# Designing a minibinder against exosporium protein C

The target is exosporium protein C from an unclassified Bacillus, possibly a single domain of it.

Target sequence: MTRLLDARTSQNASFANSINVPLENEPVLIGVVGLNIYEATGPVTAQFSGTLSLEFRDVGVGEDVGVTIRVVRGVDLVADPTVYSATETYTLSNAGDITQAVVTFEGSDYNVVADDLLIYTVYVNNARLTGFMPFRIGPESFNAEVYDNS

Starting binder sequence: SFADELKREFPGQQPAMAVRLSNEDRERRIYSGDVFIFAKVKGGKHRLEIDFTIDVYVPSPDPTLAEISAAVEEKLEDYADEIKERLEEFEAEN

The predicted pose of the binder on its target:
């Protein structure tokens, strides 16, 4: 029988234009949740979701911009397993008129190795190695929930 | 790093740390880092979560994210005794 063990939220910003942070090529943390799986008796699965908002500034006509999103089981992007990764790109129209985008993501983790504390972190980076840099402007949030499938 | 130091000093709690750069005021050269520290005694019912915000002044006019993150890491030294006391108390209670 499947039951909810824990659910947590990580909110960096609630509103559009409430933050103003460059999105660089180096991955940066935007969300983190710690979930307690102490009472699990069967296989553990997790579901997660999140959002961030980007503003594109001074982007040339026909230029591609984008974001890479990675969810890690743990805190360390290098040492801990990535359980979700996605890249979203935008080809901006003539005149460069798209200025803001809300990016959402969601996924699941079925390969949870049993531990009493389960941590998920979300890292984002500019998908372009060179060129235009978007800005994170809010909202930004990350949520996860974990189930016992005994 | 401070995360590594906590793991060495409190191995029975499996501490983990994450830092999120949450805000910038480049005009005032003030930057904010949100710090998250998690700990759990194996087999224990409860977890510890410490989270707080550090504001740092970075005098460089155009610092990289790496420079800002390093400043937050250095500022964590001012909080080290309090954080370690929290971890000591948590272990004693669990």
């Amino acid at each position: 029988m499947t039951r909810l063990l824990d659910a947590r939220t990580s909110q960096n910003a609630s509103f559009a234009n409430s933050i103003n942070v460059p999105l660089e090529n180096e991955p940066v943390l935007i969300g983190v949740v710690g979930l307690n799986i102490y009472e699990a008796t069967g296989p553990v699965t997790a579901q997660f979701s999140g959002t961030l908002s980007l503003e594109f500034r001074d982007v040339g006509v026909g230029e591609d911009v984008g974001v890479t999103i990675r969810v890690v089981r743990g805190v360390d992007l290098v040492a801990d397993p990535t359980v979700y990764s996605a890249t979203e790109t935008y080809t901006l129209s003539n005149a460069g008129d798209i200025t803001q985008a809300v990016v959402t993501f969601e996924g699941s983790d079925y390969n949870v190795v049993a531990d009493d504390l389960l941590i998920y972190t979300v890292y984002v980076n500019n998908a372009r190695l060179t060129g235009f840099m978007p800005f994170r402007i809010g909202p930004e949030s990350f949520n996860a929930e974990v189930y016992d499938n005994s | 790093s401070f995360a590594d130091e906590l793991k060495r000093e409190f191995p029975g709690q499996q501490p983990a740390m994450a830092v999120r750069l949450s805000n910038e005021d480049r005009e005032r050269r003030i930057y904010s880092g949100d710090v998250f520290i998690f700990a759990k005694v194996k087999g224990g019912k409860h977890r510890l979560e410490i989270d707080f915000t550090i504001d740092v002044y970075v005098p460089s006019p155009d610092p990289t994210l790496a420079e800002i993150s390093a400043a937050v890491e250095e500022k964590l030294e001012d909080y080290a005794d309090e954080i370690k006391e929290r971890l000591e108390e948590f272990e004693a209670e669990n």

All structures and binding effects here are computed, not measured.

## 1. Gln14Leu and Leu65Glu

Do the binder substitutions Gln14Leu and Leu65Glu make a weaker or stronger predicted partner for the target? Apparently neither, so the starting design remains the parent, the best design so far. Position 14 gives up a marginal contact with target Asp115. Helix position 65 moves from target Glu24 to Glu26, bringing like charges together without a net penalty.

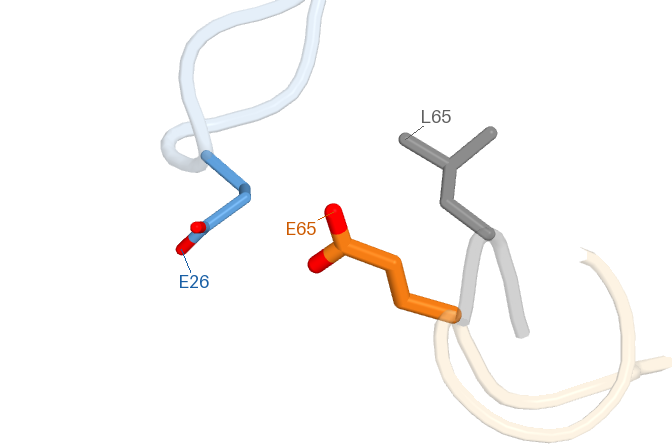
Leu65Glu near target Glu26, with the old binder overlaid on the new pose, the old side chain gray, the new one orange and target residues blue. Only one of the repeated predictions is pictured each time, with dashes for its possible hydrogen bonds; the text counts only contacts that most of the models share.

## 2. Ala18Ser and Arg26Val

Should we expect Ala18Ser with Arg26Val to leave binding intact or change it? Change it, much for the worse: the prediction no longer places the binder confidently. The parent's Ala18, in the first strand, grazes target Leu29 and Val75, and its loop residue Arg26 grazes Pro22. A hydroxyl may suit those nonpolar neighbors poorly, but either substitution could be responsible.

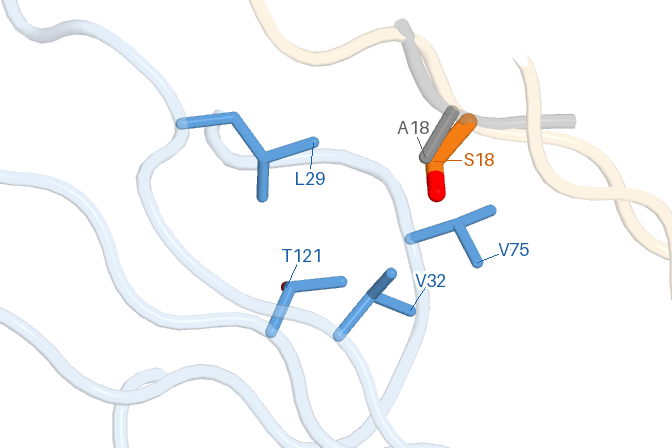
Ala18Ser with target Leu29, Val32, Val75 and Thr121.

## 3. Arg47Met

Is Arg47Met predicted to improve on the parent? Yes, and it becomes the new parent. In a binder loop, Arg47 hydrogen-bonds to the backbone of target Gly34 and touches Leu117, but lies near the positive Arg8. Methionine gives up that bond and nestles against target Gly34, Asn36 and Leu117. Removing repulsion while keeping a long, nonpolar side chain probably helps. Binder Ser22 and Asn23 also gain contacts with target Asn12 and Ile19, respectively.

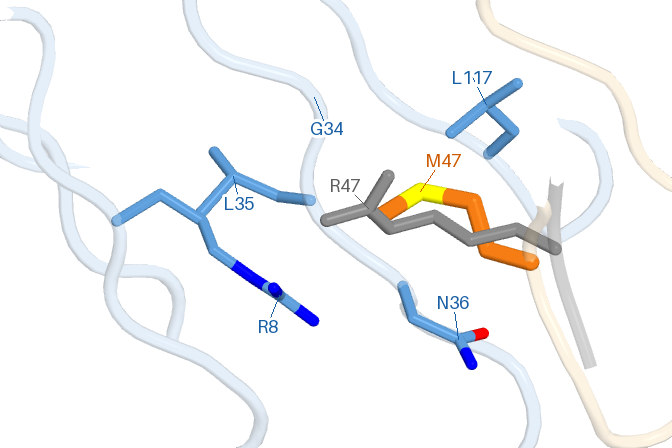
Arg47Met with target Arg8, Gly34, Leu35, Asn36 and Leu117.

## 4. Met17Val and Gly44Ile

Should Met17Val and Gly44Ile go into an affinity-maturation round? They are optional; predicted binding is about the same, and the parent stays. Strand position 17 still only brushes target Val75, and loop residue Ile44 merely skims target Tyr38 and Asp116. A new salt bridge between binder Glu49 and target Arg8 brings no overall gain.

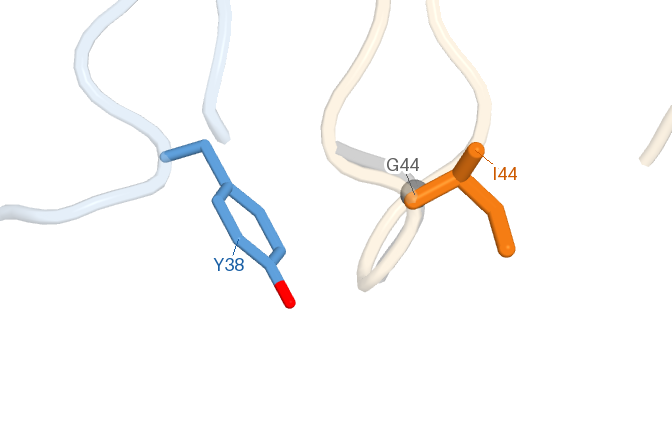
Gly44Ile beside target Tyr38.

## 5. Glu24Phe and Phe38Val

Would Glu24Phe and Phe38Val be worth keeping? No, predicted binding declines sharply. In the binder's second strand, Phe38 covers target Val32, Val33, Gly34 and Ile119, whereas valine reaches only Leu117. Binder position 24 also loosens its hold on target Val21 and Pro22. Uncovering the hydrophobic patch is a plausible cause, though the substitutions are not tested separately.

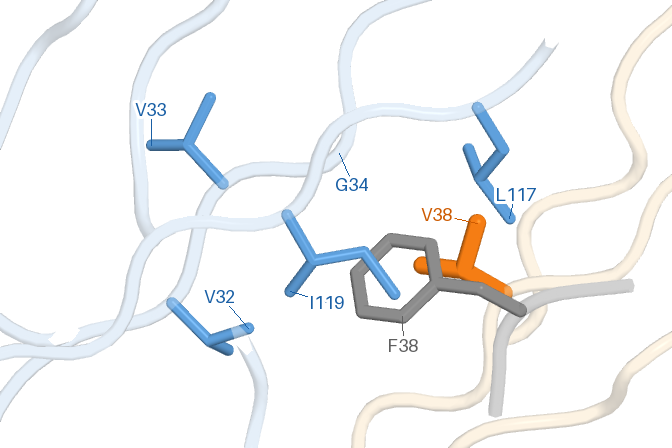
Phe38Val with target Val32, Val33, Gly34, Leu117 and Ile119.

## 6. His46Pro

Is the His46Pro variant a weaker or stronger partner? Weaker, by the prediction. Both residues only graze target Asn36, so direct contacts explain little. Proline restricts the backbone and may distort the binder loop carrying Met47. Elsewhere, binder Gly43 gains a backbone hydrogen bond to target Tyr38, while binder Ser22 loses its own to target Asn12.

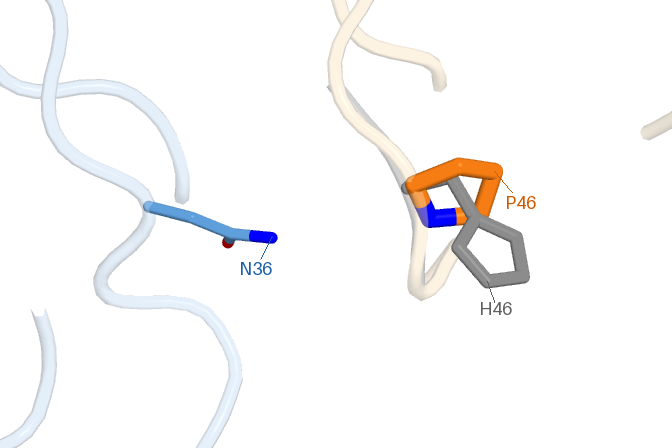
His46Pro beside target Asn36.

## 7. Gly43Phe

Should we expect Gly43Phe to preserve binding or alter it? Preserve it, according to the model, so the parent stands. This loop position keeps its backbone hydrogen bond to target Asp116, which needs no particular side chain. Binder Ser22, Asn23 and Glu24 lose contacts, suggesting that those are dispensable.

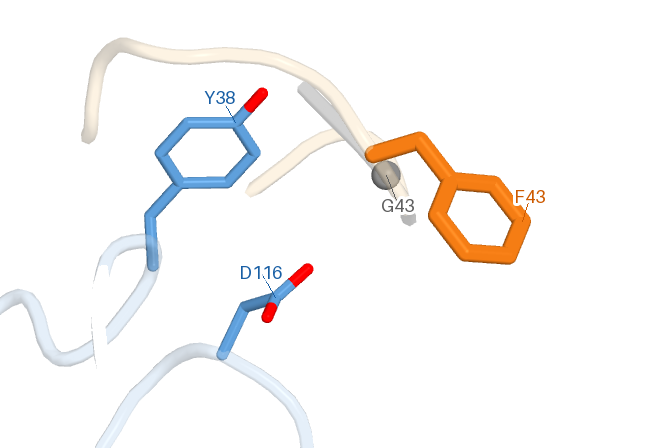
Gly43Phe with target Tyr38 and Asp116.

## 8. Arg20Met

Does the model rate Arg20Met above the parent? No, they are roughly equal, and Arg20 stays. From the binder's first strand, arginine hydrogen-bonds to target Ser10 and the Ile30 backbone while lying along Asn12, Leu29 and Ile30. Methionine loses the bonds, keeps the other contacts and adds target Gly31. Covering this surface may matter more than bonding to it.

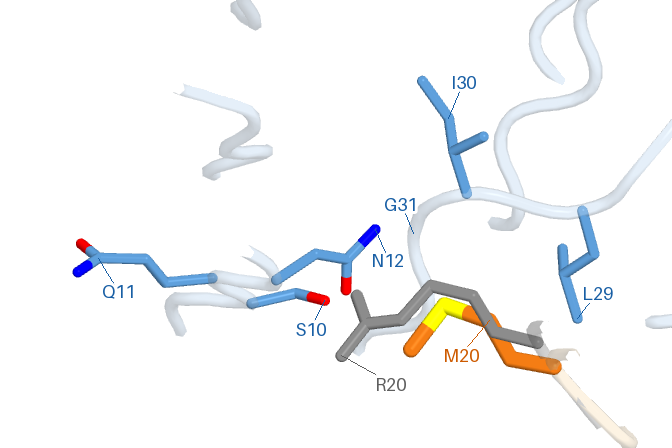
Arg20Met with target Ser10, Gln11, Asn12, Leu29, Ile30 and Gly31.

## 9. Met17Phe and Glu49Lys

Do Met17Phe and Glu49Lys belong in affinity maturation? No; together they are predicted to undermine binding severely. Position 17 still just brushes target Val75, while position 49, in the third strand, loses its faint contact with target Arg8. These small changes do not explain the drop. Lysine might be repelled by Arg8, or the ring might disturb the binder's fold.

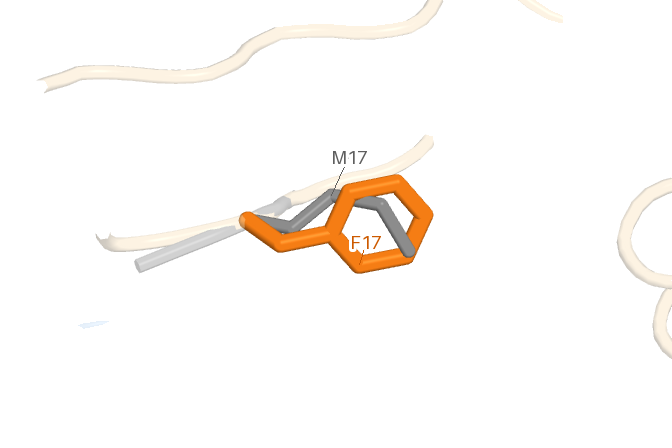
Met17Phe, with no target residue close enough to draw.

## 10. Pro15Ile and Leu65Gln

If Pro15Ile and Leu65Gln were adopted, would they be worth keeping? Yes, predicted binding improves, and this design becomes the parent. Leu65 lies against target Glu24, Glu26 and Val28; glutamine keeps Val28 and hydrogen-bonds to the target's Pro22 backbone. Ile15 lightly meets target Leu117, where proline has no lasting contact.

Binder Gln14 and Phe38 also gain contact with target Leu117, and binder Ala18 with Val75, while binder residues 22 to 24 lose contacts. Removing proline may let the first strand settle closer, but neither substitution can take sole credit.

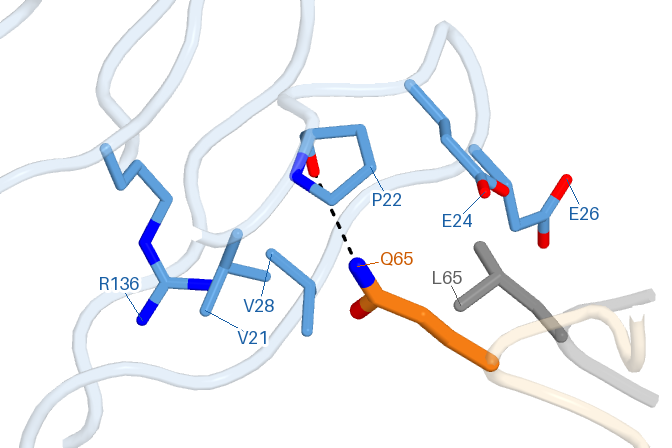
Leu65Gln with target Val21, Pro22, Glu24, Glu26, Val28 and Arg136.

## 11. Arg20Met and Lys45Trp

Do Arg20Met and Lys45Trp make a weaker or stronger partner? Much weaker, the prediction says. Met20 again sacrifices arginine's hydrogen bonds. Loop position 45 leaves target Tyr38 for Leu117, the pose shifts, and binder Gln14 and Ala18 lose their hold on the target. Since Arg20Met alone is tolerated in an earlier parent, suspicion falls on the bulky tryptophan, though it is never tried alone.

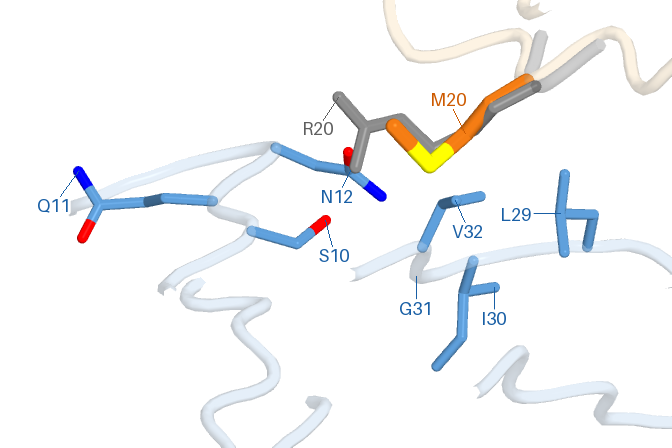
Arg20Met with target Ser10, Asn12 and Leu29 through Val32.

## 12. Ile83Val

Is Ile83Val expected to leave binding intact or change it? Leave it intact, so the parent is retained. Neither side chain at this position in the second helix makes lasting contact with the target, and the binder seems to tolerate losing a methyl group.

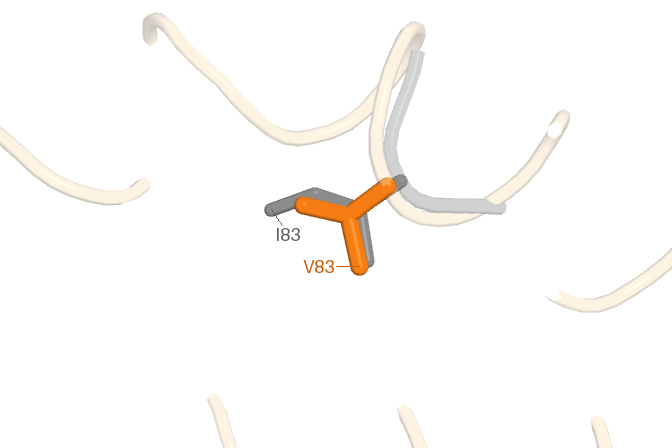
Ile83Val, with no target residue near enough to show.

## 13. Phe38Asn and His46Phe

Is Phe38Asn with His46Phe a predicted improvement? No, a step backward. The smaller, polar Asn38 keeps target Leu117 and Ile119 but loses Val32 and Gly34, and binder Ala16 and Ala18 leave target Val75. Position 46 still only grazes target Asn36. This again suggests that the patch favors a large hydrophobic residue, although His46Phe could contribute, since proline there is also unfavorable.

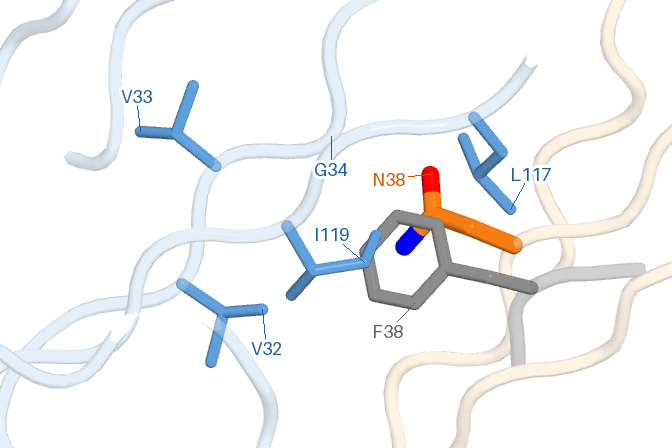
Phe38Asn with target Val32, Val33, Gly34, Leu117 and Ile119.

## 14. Thr64Ser

Should Thr64Ser go forward to affinity maturation? It is optional; modelled binding seems unaffected, and the parent is kept. This loop position makes no sustained target contact with either residue, and serine preserves threonine's hydroxyl.

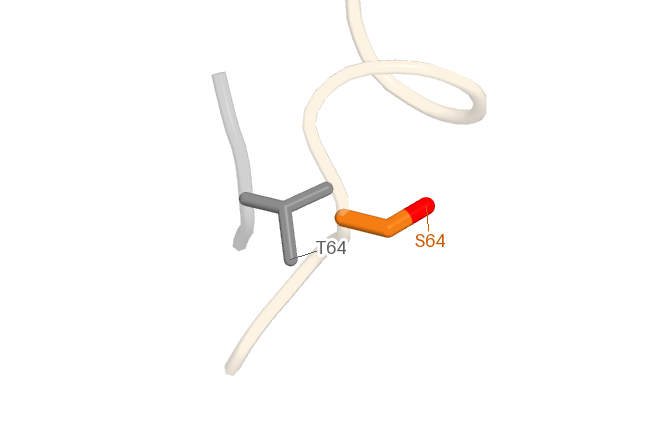
Thr64Ser, with no target residue within drawing range.

## 15. Gln65Phe

Would Gln65Phe be worth keeping for binding purposes? No, predicted binding declines. Phenylalanine rests against target Glu26 and Val28 but cannot make glutamine's hydrogen bond to the Pro22 backbone. Binder Ala16 and Ala18 also lose target Val75. A rigid aromatic ring may fit this acidic edge poorly and unsettle contacts farther away.

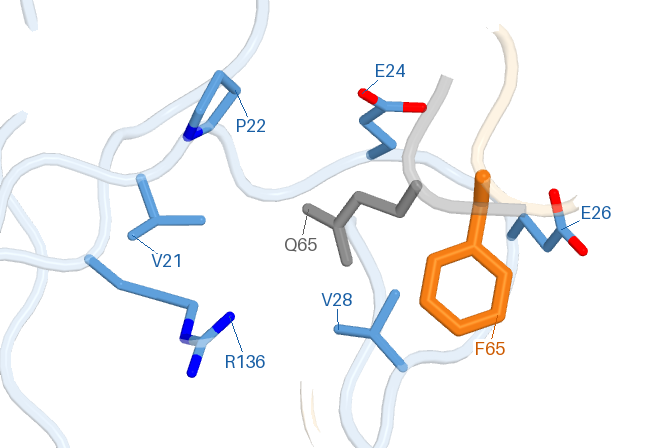
Gln65Phe with target Val21, Pro22, Glu24, Glu26, Val28 and Arg136.

## 16. Gln65Lys

Is the Gln65Lys variant predicted to be a weaker or stronger partner? Apparently neither, so Gln65 stays. Lysine trades the contacts with target Pro22 and Val28 for a salt bridge to Glu24 and contact with Glu26. Glutamine's hydrogen bond therefore looks replaceable, here by a flexible side chain that complements the local charge.

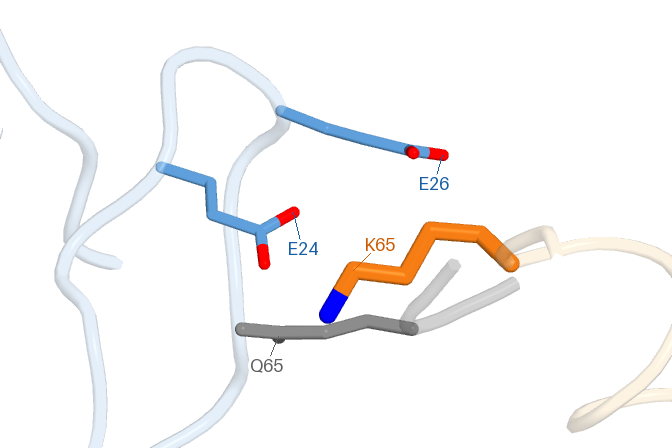
Gln65Lys with target Glu24 and Glu26, the old binder overlaid on the new pose.

## 17. Phe36Tyr and Lys40Gln

Should we expect Phe36Tyr and Lys40Gln, both in the second strand, to change binding? No, the model leaves it about the same, and the parent stands. Tyrosine keeps a ring against target Val32. Position 40 exchanges contact with target Asp116 for glancing ones with Asn36, Tyr38 and Leu117. A new hydrogen bond from binder Gln14 to the target's Leu117 backbone may compensate.

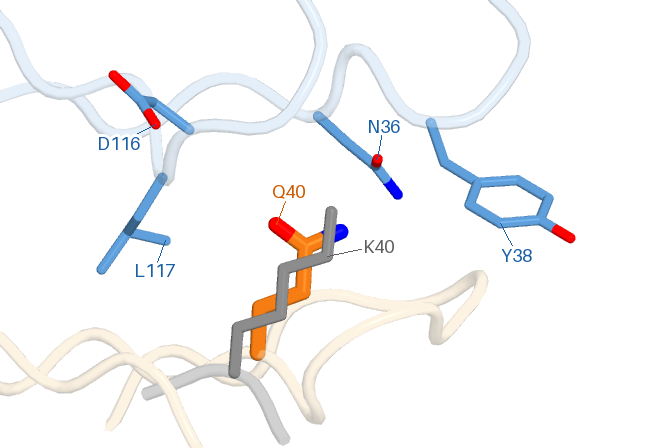
Lys40Gln with target Asn36, Tyr38, Asp116 and Leu117.

## The final design and what the target favors

Design 10, carrying Pro15Ile, Arg47Met and Leu65Gln, is the best overall. Its modelled interface is confident, and its predicted binding is far better than the starting design's.

Final binder sequence: SFADELKREFPGQQIAMAVRLSNEDRERRIYSGDVFIFAKVKGGKHMLEIDFTIDVYVPSPDPTQAEISAAVEEKLEDYADEIKERLEEFEAEN

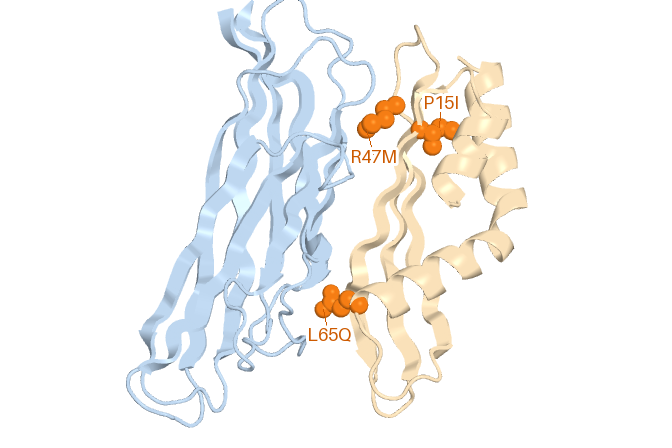
The final complex, with the target pale blue, the binder pale orange and side chains that differ from the start as orange spheres.

The predictions favor nonpolar coverage of target Val32, Gly34, Val75, Leu117 and Ile119. The binder supplies it through small Ala16 and Ala18, an aromatic ring at 36, the large Phe38 and an uncharged Met47, with Gln14 and Lys40 bordering target Asp116. Position 20 suits a long side chain, arginine or methionine, along target Leu29 and Ile30. At 65, glutamine or lysine fits the edge near target Pro22, Glu24 and Glu26.

The predictions disfavor arginine at 47 near target Arg8, proline at 46 and phenylalanine at 65. Shrinking Phe38 looks risky, as do serine at 18, tryptophan at 45 and lysine at 49, though each is seen only alongside another substitution that may share the blame.